Side-chain changes in a minibinder against a Paenibacillus zinc finger protein

The target is a YgiT-type zinc finger domain-containing protein from Paenibacillus.

Target sequence: MEKRCPCGDVMPMKLRTVIYSGKVEIDNVPIYTCPSCNRSEVFPVVKPDLTGLIGKLGAKPDKKTYLFNEVNELADLLVEAYQVRKSTDIAVVKPLTEERINMLLDLYTIAKSTGDEVWIAEIEKRLHQLSTMS

Starting minibinder sequence: VITYKEFLRLFQSFRRAGEAGSKYRREASPAEIVFNGERVPATFIVLTADDRRLIAYPFRDPRSGEPRLTAELQ

Here is the predicted structure of the unmutated complex.
């Protein structure tokens, strides 16, 4: 997956670490990075979840490492695609996305049958995160 | 005790078996477990693919809020 930089070059998407307040490391954040001018942009689809995570940390957070792919299902899918296929091309990502959506829907049916409201909400959130890819 | 991601891998394995023609079934009901001395709401799950069974108790860690579970493959 990639986008065009204002400088004219192609910006590949990579999983990178965001440092917040000099103390917090947030790993596995999908970021477009220009190889020519080093301009970077967080993948817009996941940016609200990153901003939300940072907002919960406050102005003076404790030193800690977070895995962004634990809070965002699309980021986790990209981790899998990179680990297994060494690629985040749409041709690799799209089948994995479809498979994960189907799995989560199956799990959602289970959660609904038991009335576990917290688990239901978690699965709905993760499905929403993936639906922005289609 | 396994992680949510490890459970998802096992769950997907059973789903793939069903897609390949195995007799796949899933059942669930409300349950409760003891975790670190605390009674915690959980879900009892049985997944069956032919003669294999995955028995799992998903719950949410009451301190961290993270999904967790215990599981047994039969």
């Amino acid at each position: 997956m990639e986008k065009r930089c204002p400088c004219g070059d192609v910006m590949p998407m990579k999983l990178r670490t965001v440092i917040y307040s000099g103390k917090v490391e947030i790993d596995n954040v999908p970021i477009y990075t220009c190889p020519s001018c080093n301009r970077s942009e967080v993948f817009p689809v996941v940016k609200p979840d990153l901003t939300g995570l940072i907002g919960k940390l406050g102005a003076k957070p404790d030193k800690k490492t977070y895995l962004f792919n634990e809070v965002n299902e699309l980021a986790d899918l990209l981790v899998e695609a990179y680990q297994v296929r060494k690629s985040t091309d749409i041709a690799v990502v799209k089948p994995l996305t479809e498979e994960r959506i189907n799995m989560l829907l199956d799990l959602y049916t289970i959660a609904k049958s038991t009335g576990d409201e917290v688990w239901i909400a978690e699965i709905e959130k993760r499905l929403h995160q993936l639906s922005t890819m289609s | 005790v396994i992680t949510y991601k490890e459970f998802l891998r096992l769950f997907q394995s059973f789903r793939r078996a069903g897609e390949a023609g195995s007799k796949y079934r899933r059942e669930a009901s409300p349950a409760e477990i003891v975790f670190n001395g605390e009674r915690v709401p959980a879900t009892f799950i049985v997944l069956t693919a032919d003669d294999r069974r995955l028995i799992a108790y998903p719950f949410r860690d009451p301190r961290s809020g993270e999904p967790r579970l215990t599981a047994e493959l039969q």

Binding was never measured, and every structure and outcome described here is a computational prediction.

Step 1 makes F11H in the binder's first helix, and predicted binding is reduced. F11 rests against target M103, D106 and L107, whereas the histidine variant cannot be placed reliably. A smaller, more polar ring probably suits the methionine and leucine less well.

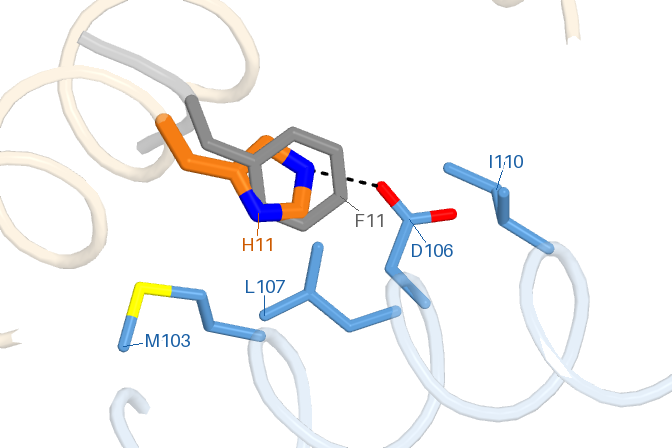
Binder change F11H beside target M103, D106 and L107, with the old side chain gray, the new one orange and target residues blue. In every panel, a dashed line is a polar contact in that particular model; the text counts only contacts that most of the models share.

Step 2, Q12W in the same helix, scores below the starting design. Q12 hydrogen-bonds to target E99 and lies against M103. No dependable complex emerges with tryptophan, which may be too bulky for the site and lacks the amide's polar versatility.

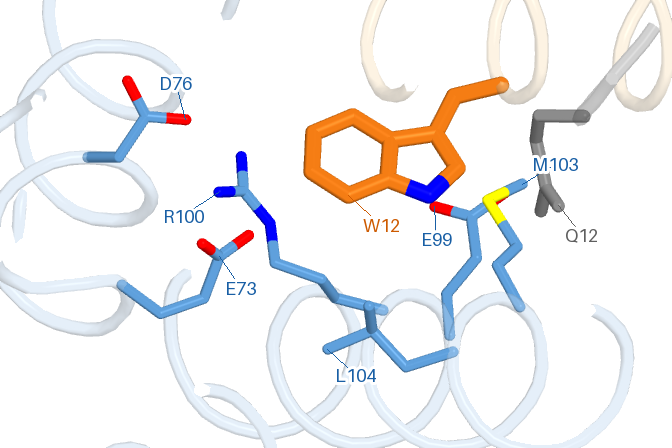
Binder change Q12W with target E99, R100 and M103.

In step 3, A28H in the first strand leaves predicted binding essentially unchanged. Alanine contacts target I110, while histidine contacts S113. Elsewhere, binder F7 gains packing with target W119 and binder Q12 loses its bond to target E99, so gains and losses may cancel. The starting design remains the incumbent, the best design so far.

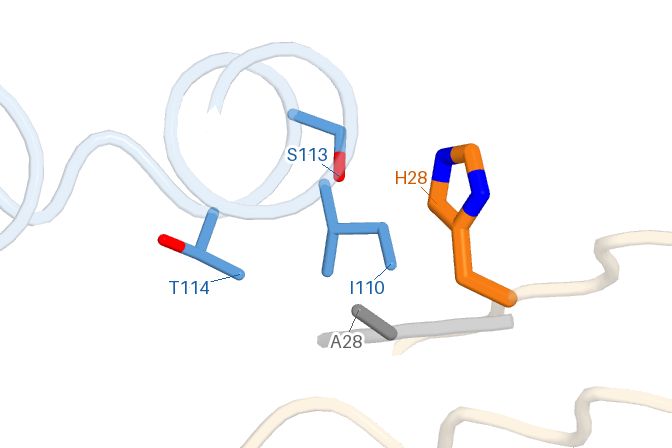
Binder change A28H with target I110, S113 and T114.

Step 4 combines F11R, R26M in the first strand and P58K in the third, and predicted affinity decreases. In the incumbent, F11 covers target M103 and L107, R26 pairs with target D106, and P58 meets target W119. The variant has no trustworthy placement. Charge at hydrophobic position 11 is a plausible cause, consistent with step 1, but is not isolated.

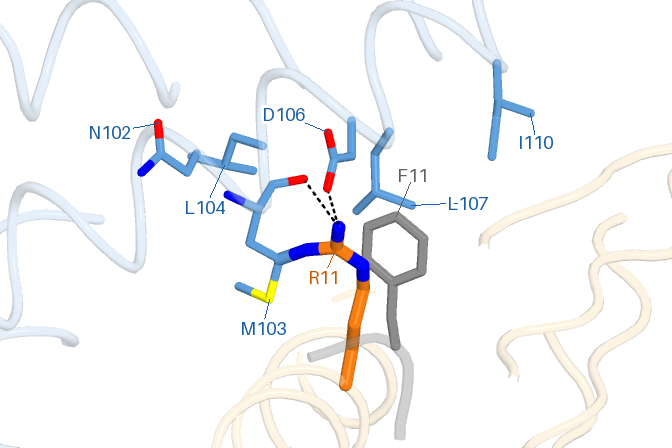
Binder change F11R with target M103, D106 and L107.

With K5S in the first helix, step 5 improves predicted binding. K5 forms salt bridges with target E73 and D76 but also lies near the target's positive R100 and R126. Serine hydrogen-bonds to target E70 and D76, and binder T3 and the Y4 backbone now bond to E70 too. A small, neutral side chain seems to relieve repulsion and let the start of the helix settle against this acid. K5S is carried forward.

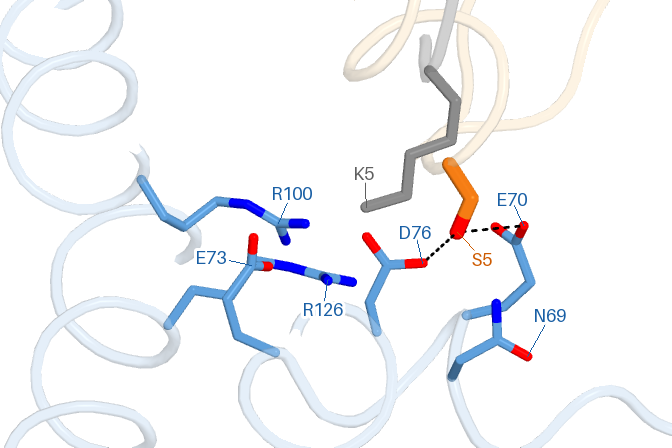
Binder change K5S with target E70, E73, D76, R100 and R126.

Step 6 introduces R15G further along the helix, and the modelled interaction gets weaker. R15 lies along target M103 and forms a salt bridge with D106, while glycine keeps no consistent contact. Both the lost ion pair and glycine's poor helix propensity may contribute.

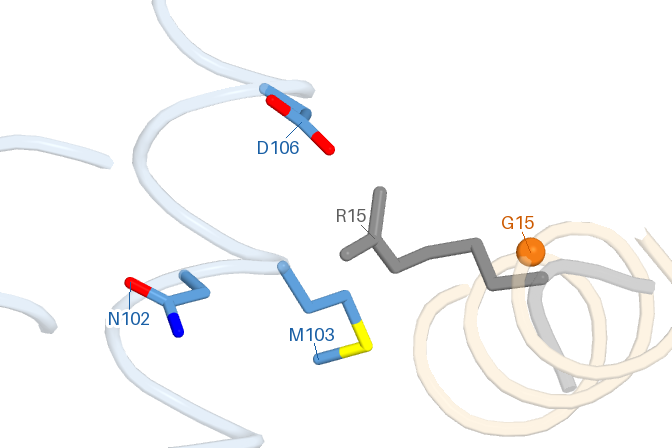
Binder change R15G with target N102, M103 and D106.

Step 7, comprising S5R, R26I and P58F, scores about level with the incumbent, which is retained. R5 only grazes the target, and the neighbouring hydrogen bonds to target E70 disappear. I26 keeps contact with target I110 without the bridge to D106, and F58 takes proline's place against target W119. The contacts do not show what offsets the polar losses.

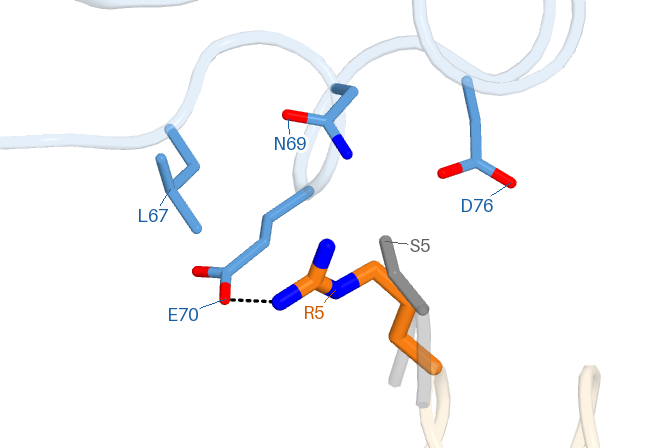
Binder change S5R with target N69, E70 and D76.

Step 8 makes Q12L, and predicted affinity decreases. Leucine touches target E99 and M103, as glutamine does in the incumbent, so local packing explains little. The cost may be indirect, since the binder's Y4 and S5 lose backbone bonds to target E70, and S5 loses its bond to target D76.

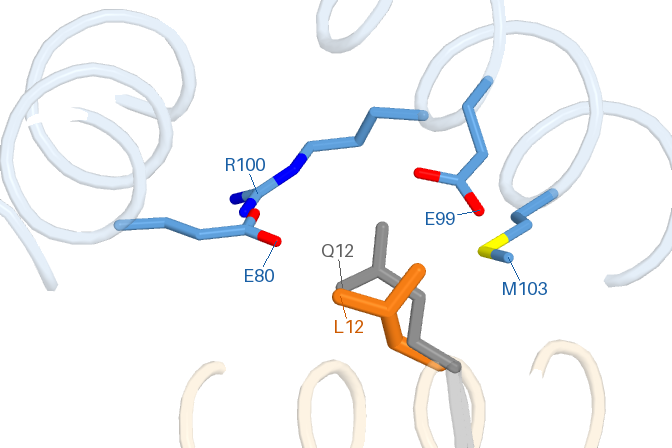
Binder change Q12L with target E80, E99 and M103.

In step 9, A28E and the third-strand change F59I greatly reduce predicted binding. A28 lightly touches target I110 and T114, and the F59 backbone hydrogen-bonds to target W119. The variant's position on the target is uncertain. A carboxylate near I110 or disturbed packing of the third strand could be responsible.

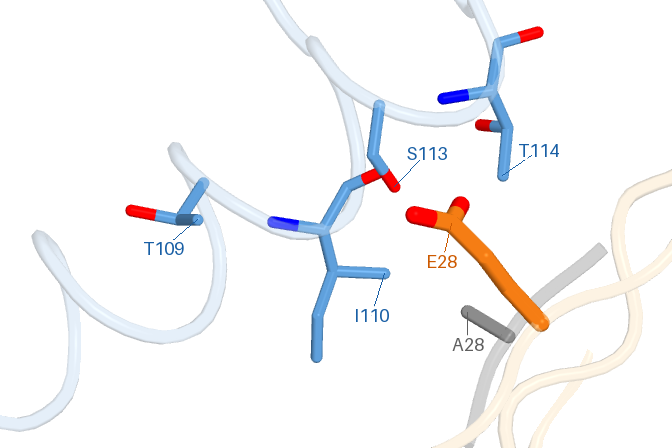
Binder change A28E, laid onto the incumbent's pose, with target I110, S113 and T114.

Step 10 joins Y4K in the helix, S29Q in the first strand and R68Y in the fourth, and it scores below the incumbent. Y4 contacts target W119 and R126 and bonds to E70 through its backbone. The variant sits differently, with K4 retaining only target W119. Binder position 29 loses a faint contact with target T114, and position 68 now brushes T114 instead of W119. Losing the aromatic ring at position 4 may matter, though the altered pose prevents a firm assignment.

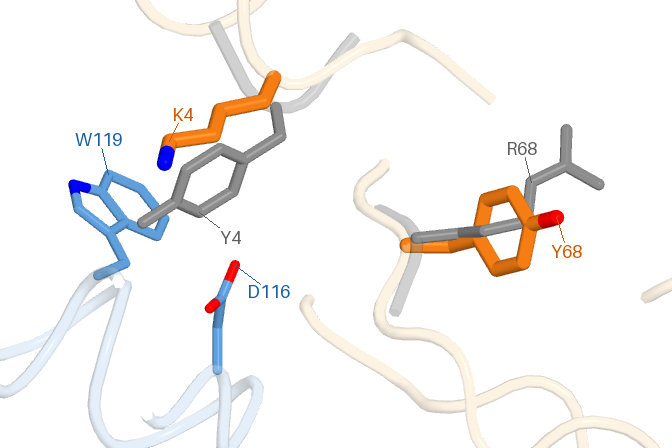
Binder changes Y4K and R68Y with target D116 and W119, the old binder laid onto the new pose.

For P67H in the fourth strand, step 11 finds predicted affinity about the same. Either ring rests on target W119 and E122. Binder T43 and I45 gain contact with that tryptophan while binder F59 loses its bond to it, apparently an even exchange. P67 stays.

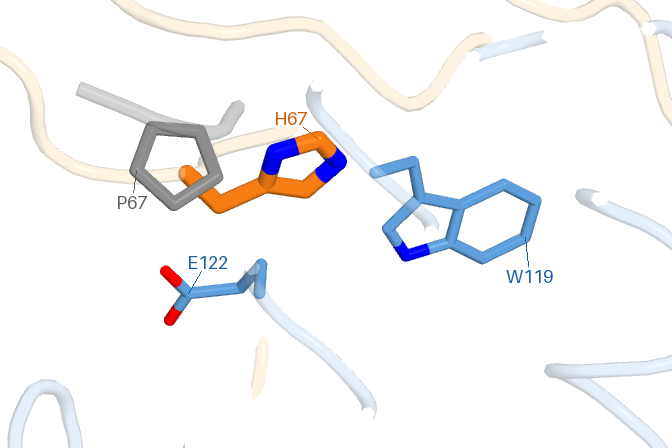
Binder change P67H with target W119 and E122.

Step 12 places R60P in the third strand, and the modelled interaction weakens. Proline preserves contact with target V118 but cannot reproduce arginine's salt bridge to E122. The adjacent binder F59 also loses its backbone bond to target W119, perhaps because proline distorts the strand.

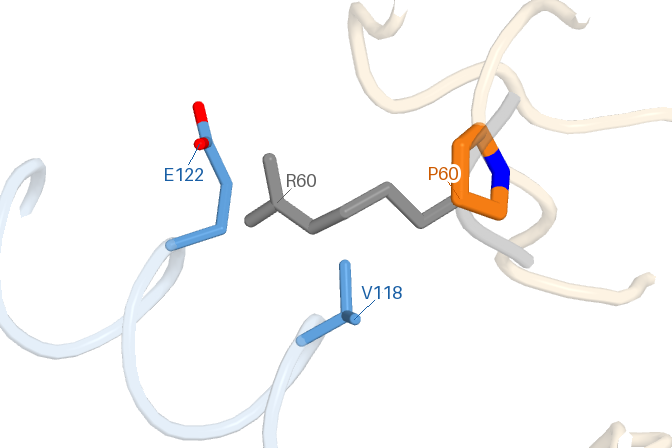
Binder change R60P with target V118 and E122.

Step 13 pairs Y4W with L69F in the fourth strand, and predicted affinity increases. W4 keeps tyrosine's contacts with target E70 and R126, exchanges W119 for L104 and E122, and adds a hydrogen bond to E73. F69 only skims target W119, which leucine contacted more fully. The indole, with its broad face and NH donor, looks the likelier contributor, although neither change is tested alone. Both enter the incumbent.

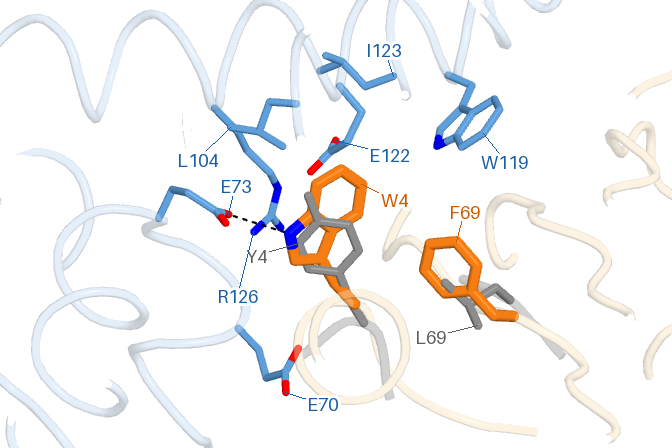
Binder changes Y4W and L69F with target E70, E73, L104, W119 and R126.

Step 14 alters the helix with F7W, L8V and Q12L, and predicted binding is reduced. W7 keeps phenylalanine's contact with target L107 and adds W119, while V8, like leucine, meets target R100 and M103. L12 forfeits the hydrogen bonds that Q12 now makes to target E80 and E99. Leucine was also unfavorable alone in step 8, but the other changes may share the cost.

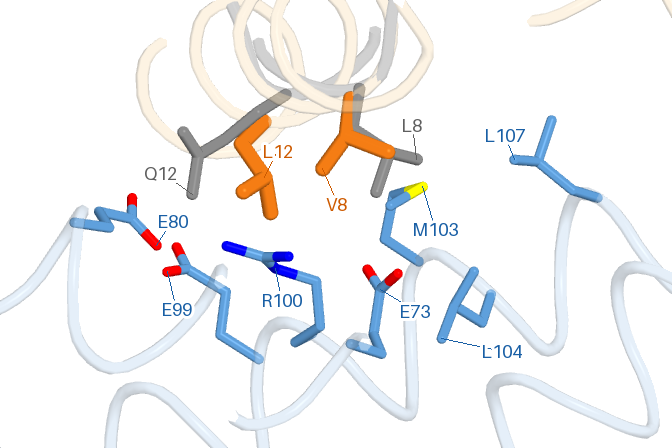
Binder changes L8V and Q12L with target E80, E99, R100 and M103.

Step 15, F7W with Q12Y, scores below the incumbent. Position 7 stays against target L107. Y12 trades glutamine's bonds to target E80 and E99 for one to E73, while binder W4 loses its bonds to target E70 and E73. Tyrosine may compete for E73 and shift the helix, though an effect of W7 cannot be excluded.

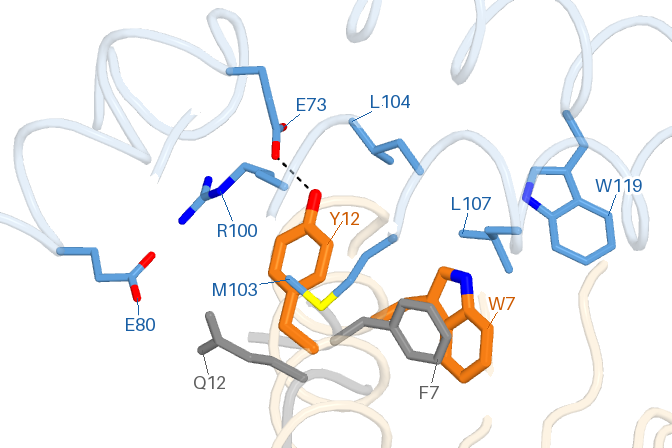
Binder changes Q12Y and F7W with target E73, R100, M103, L104 and L107.

Step 16 makes P58R, and the modelled interaction gets much stronger. Arginine maintains proline's contact with target W119 and adds salt bridges to D116 and E122. Its long chain and charged tip appear well matched to a tryptophan flanked by acids, and removing proline may also ease the strand. This variant becomes the incumbent.

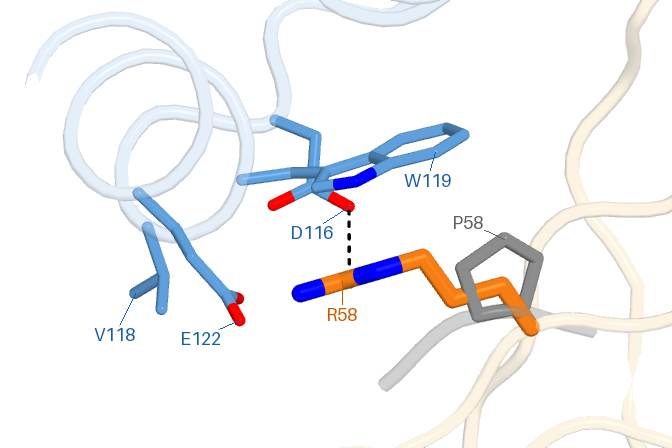
Binder change P58R with target D116, W119 and E122.

In step 17, R26I, R58L and the fourth-strand change E72Y together score above the incumbent. I26 and L58 remain against target I110 and W119, respectively, but give up the arginines' salt bridges, and position 72 has no persistent target contact before or after. Elsewhere, binder W4 regains its backbone bond to target E70, and binder R9 gains contacts with target D76 and E80. Hydrophobic packing and a slightly reseated helix may compensate, but the local contacts do not explain the gain. All three changes are kept.

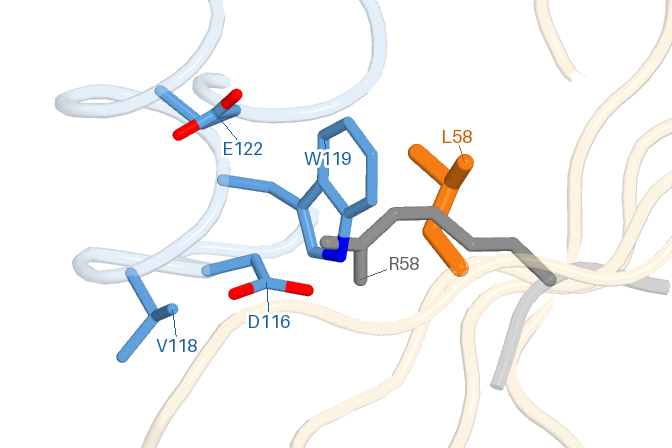
Binder change R58L with target D116, W119 and E122.

Step 18 combines Y24E in the first strand with F59M, and predicted affinity decreases sharply. Y24 makes only marginal contact with target D106, and glutamate brings a like charge close to it. M59 merely brushes target W119, without the backbone bond made by F59. Repulsion and a less well supported strand are both possible causes.

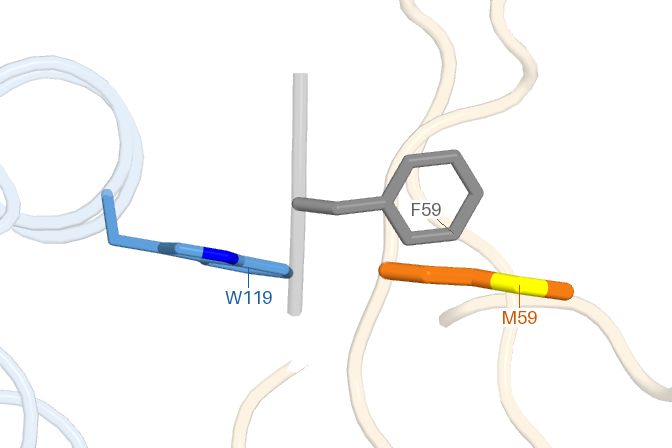
Binder change F59M with target W119.

The best design is that of step 17, which carries Y4W, K5S, R26I, P58L, L69F and E72Y. Its interface is confidently modelled, and its predicted binding is greatly improved over the start.

Final sequence: VITWSEFLRLFQSFRRAGEAGSKYRIEASPAEIVFNGERVPATFIVLTADDRRLIAYLFRDPRSGEPRFTAYLQ

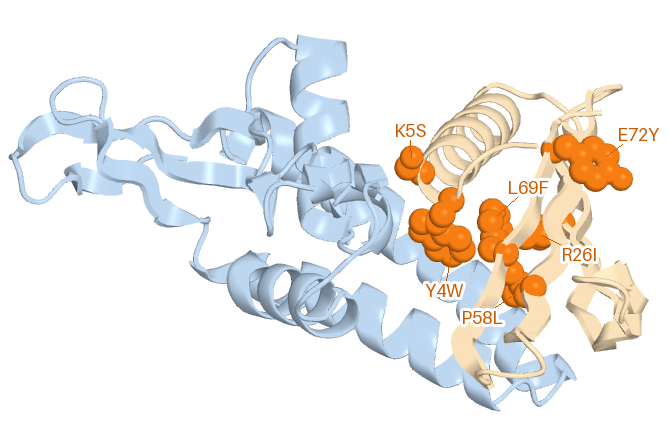
The final complex, with the target pale blue, the binder pale orange and side chains that differ from the start as orange spheres.

The predictions favor a binder helix that covers the target's M103, L104 and L107 and offers polar partners to the surrounding acids. On the binder, this means tryptophan at position 4, phenylalanine at 11, and a small hydrogen-bonding residue at 5 that joins T3 in engaging target E70. Binder Q12 bonds to target E80 and E99, while binder R9, R15 and R16 supply salt bridges. On the strands, the best design presents nonpolar I26, A28 and I45 to target I110, surrounds target W119 with L58, P67, F69 and the F59 backbone, and sets R60 against target V118. At binder position 58, arginine is strongly favored over proline, and leucine serves in combination with other changes, so the salt bridges there appear dispensable.

The predictions disfavor histidine at binder position 11, leucine or tryptophan at 12, glycine at 15 and proline at 60, and they rank lysine below serine at 5. Less certainly, because these changes appear only in combinations, they argue against positive charge at 4 or 11, tryptophan at 7, acids at 24 or 28, and replacement of F59.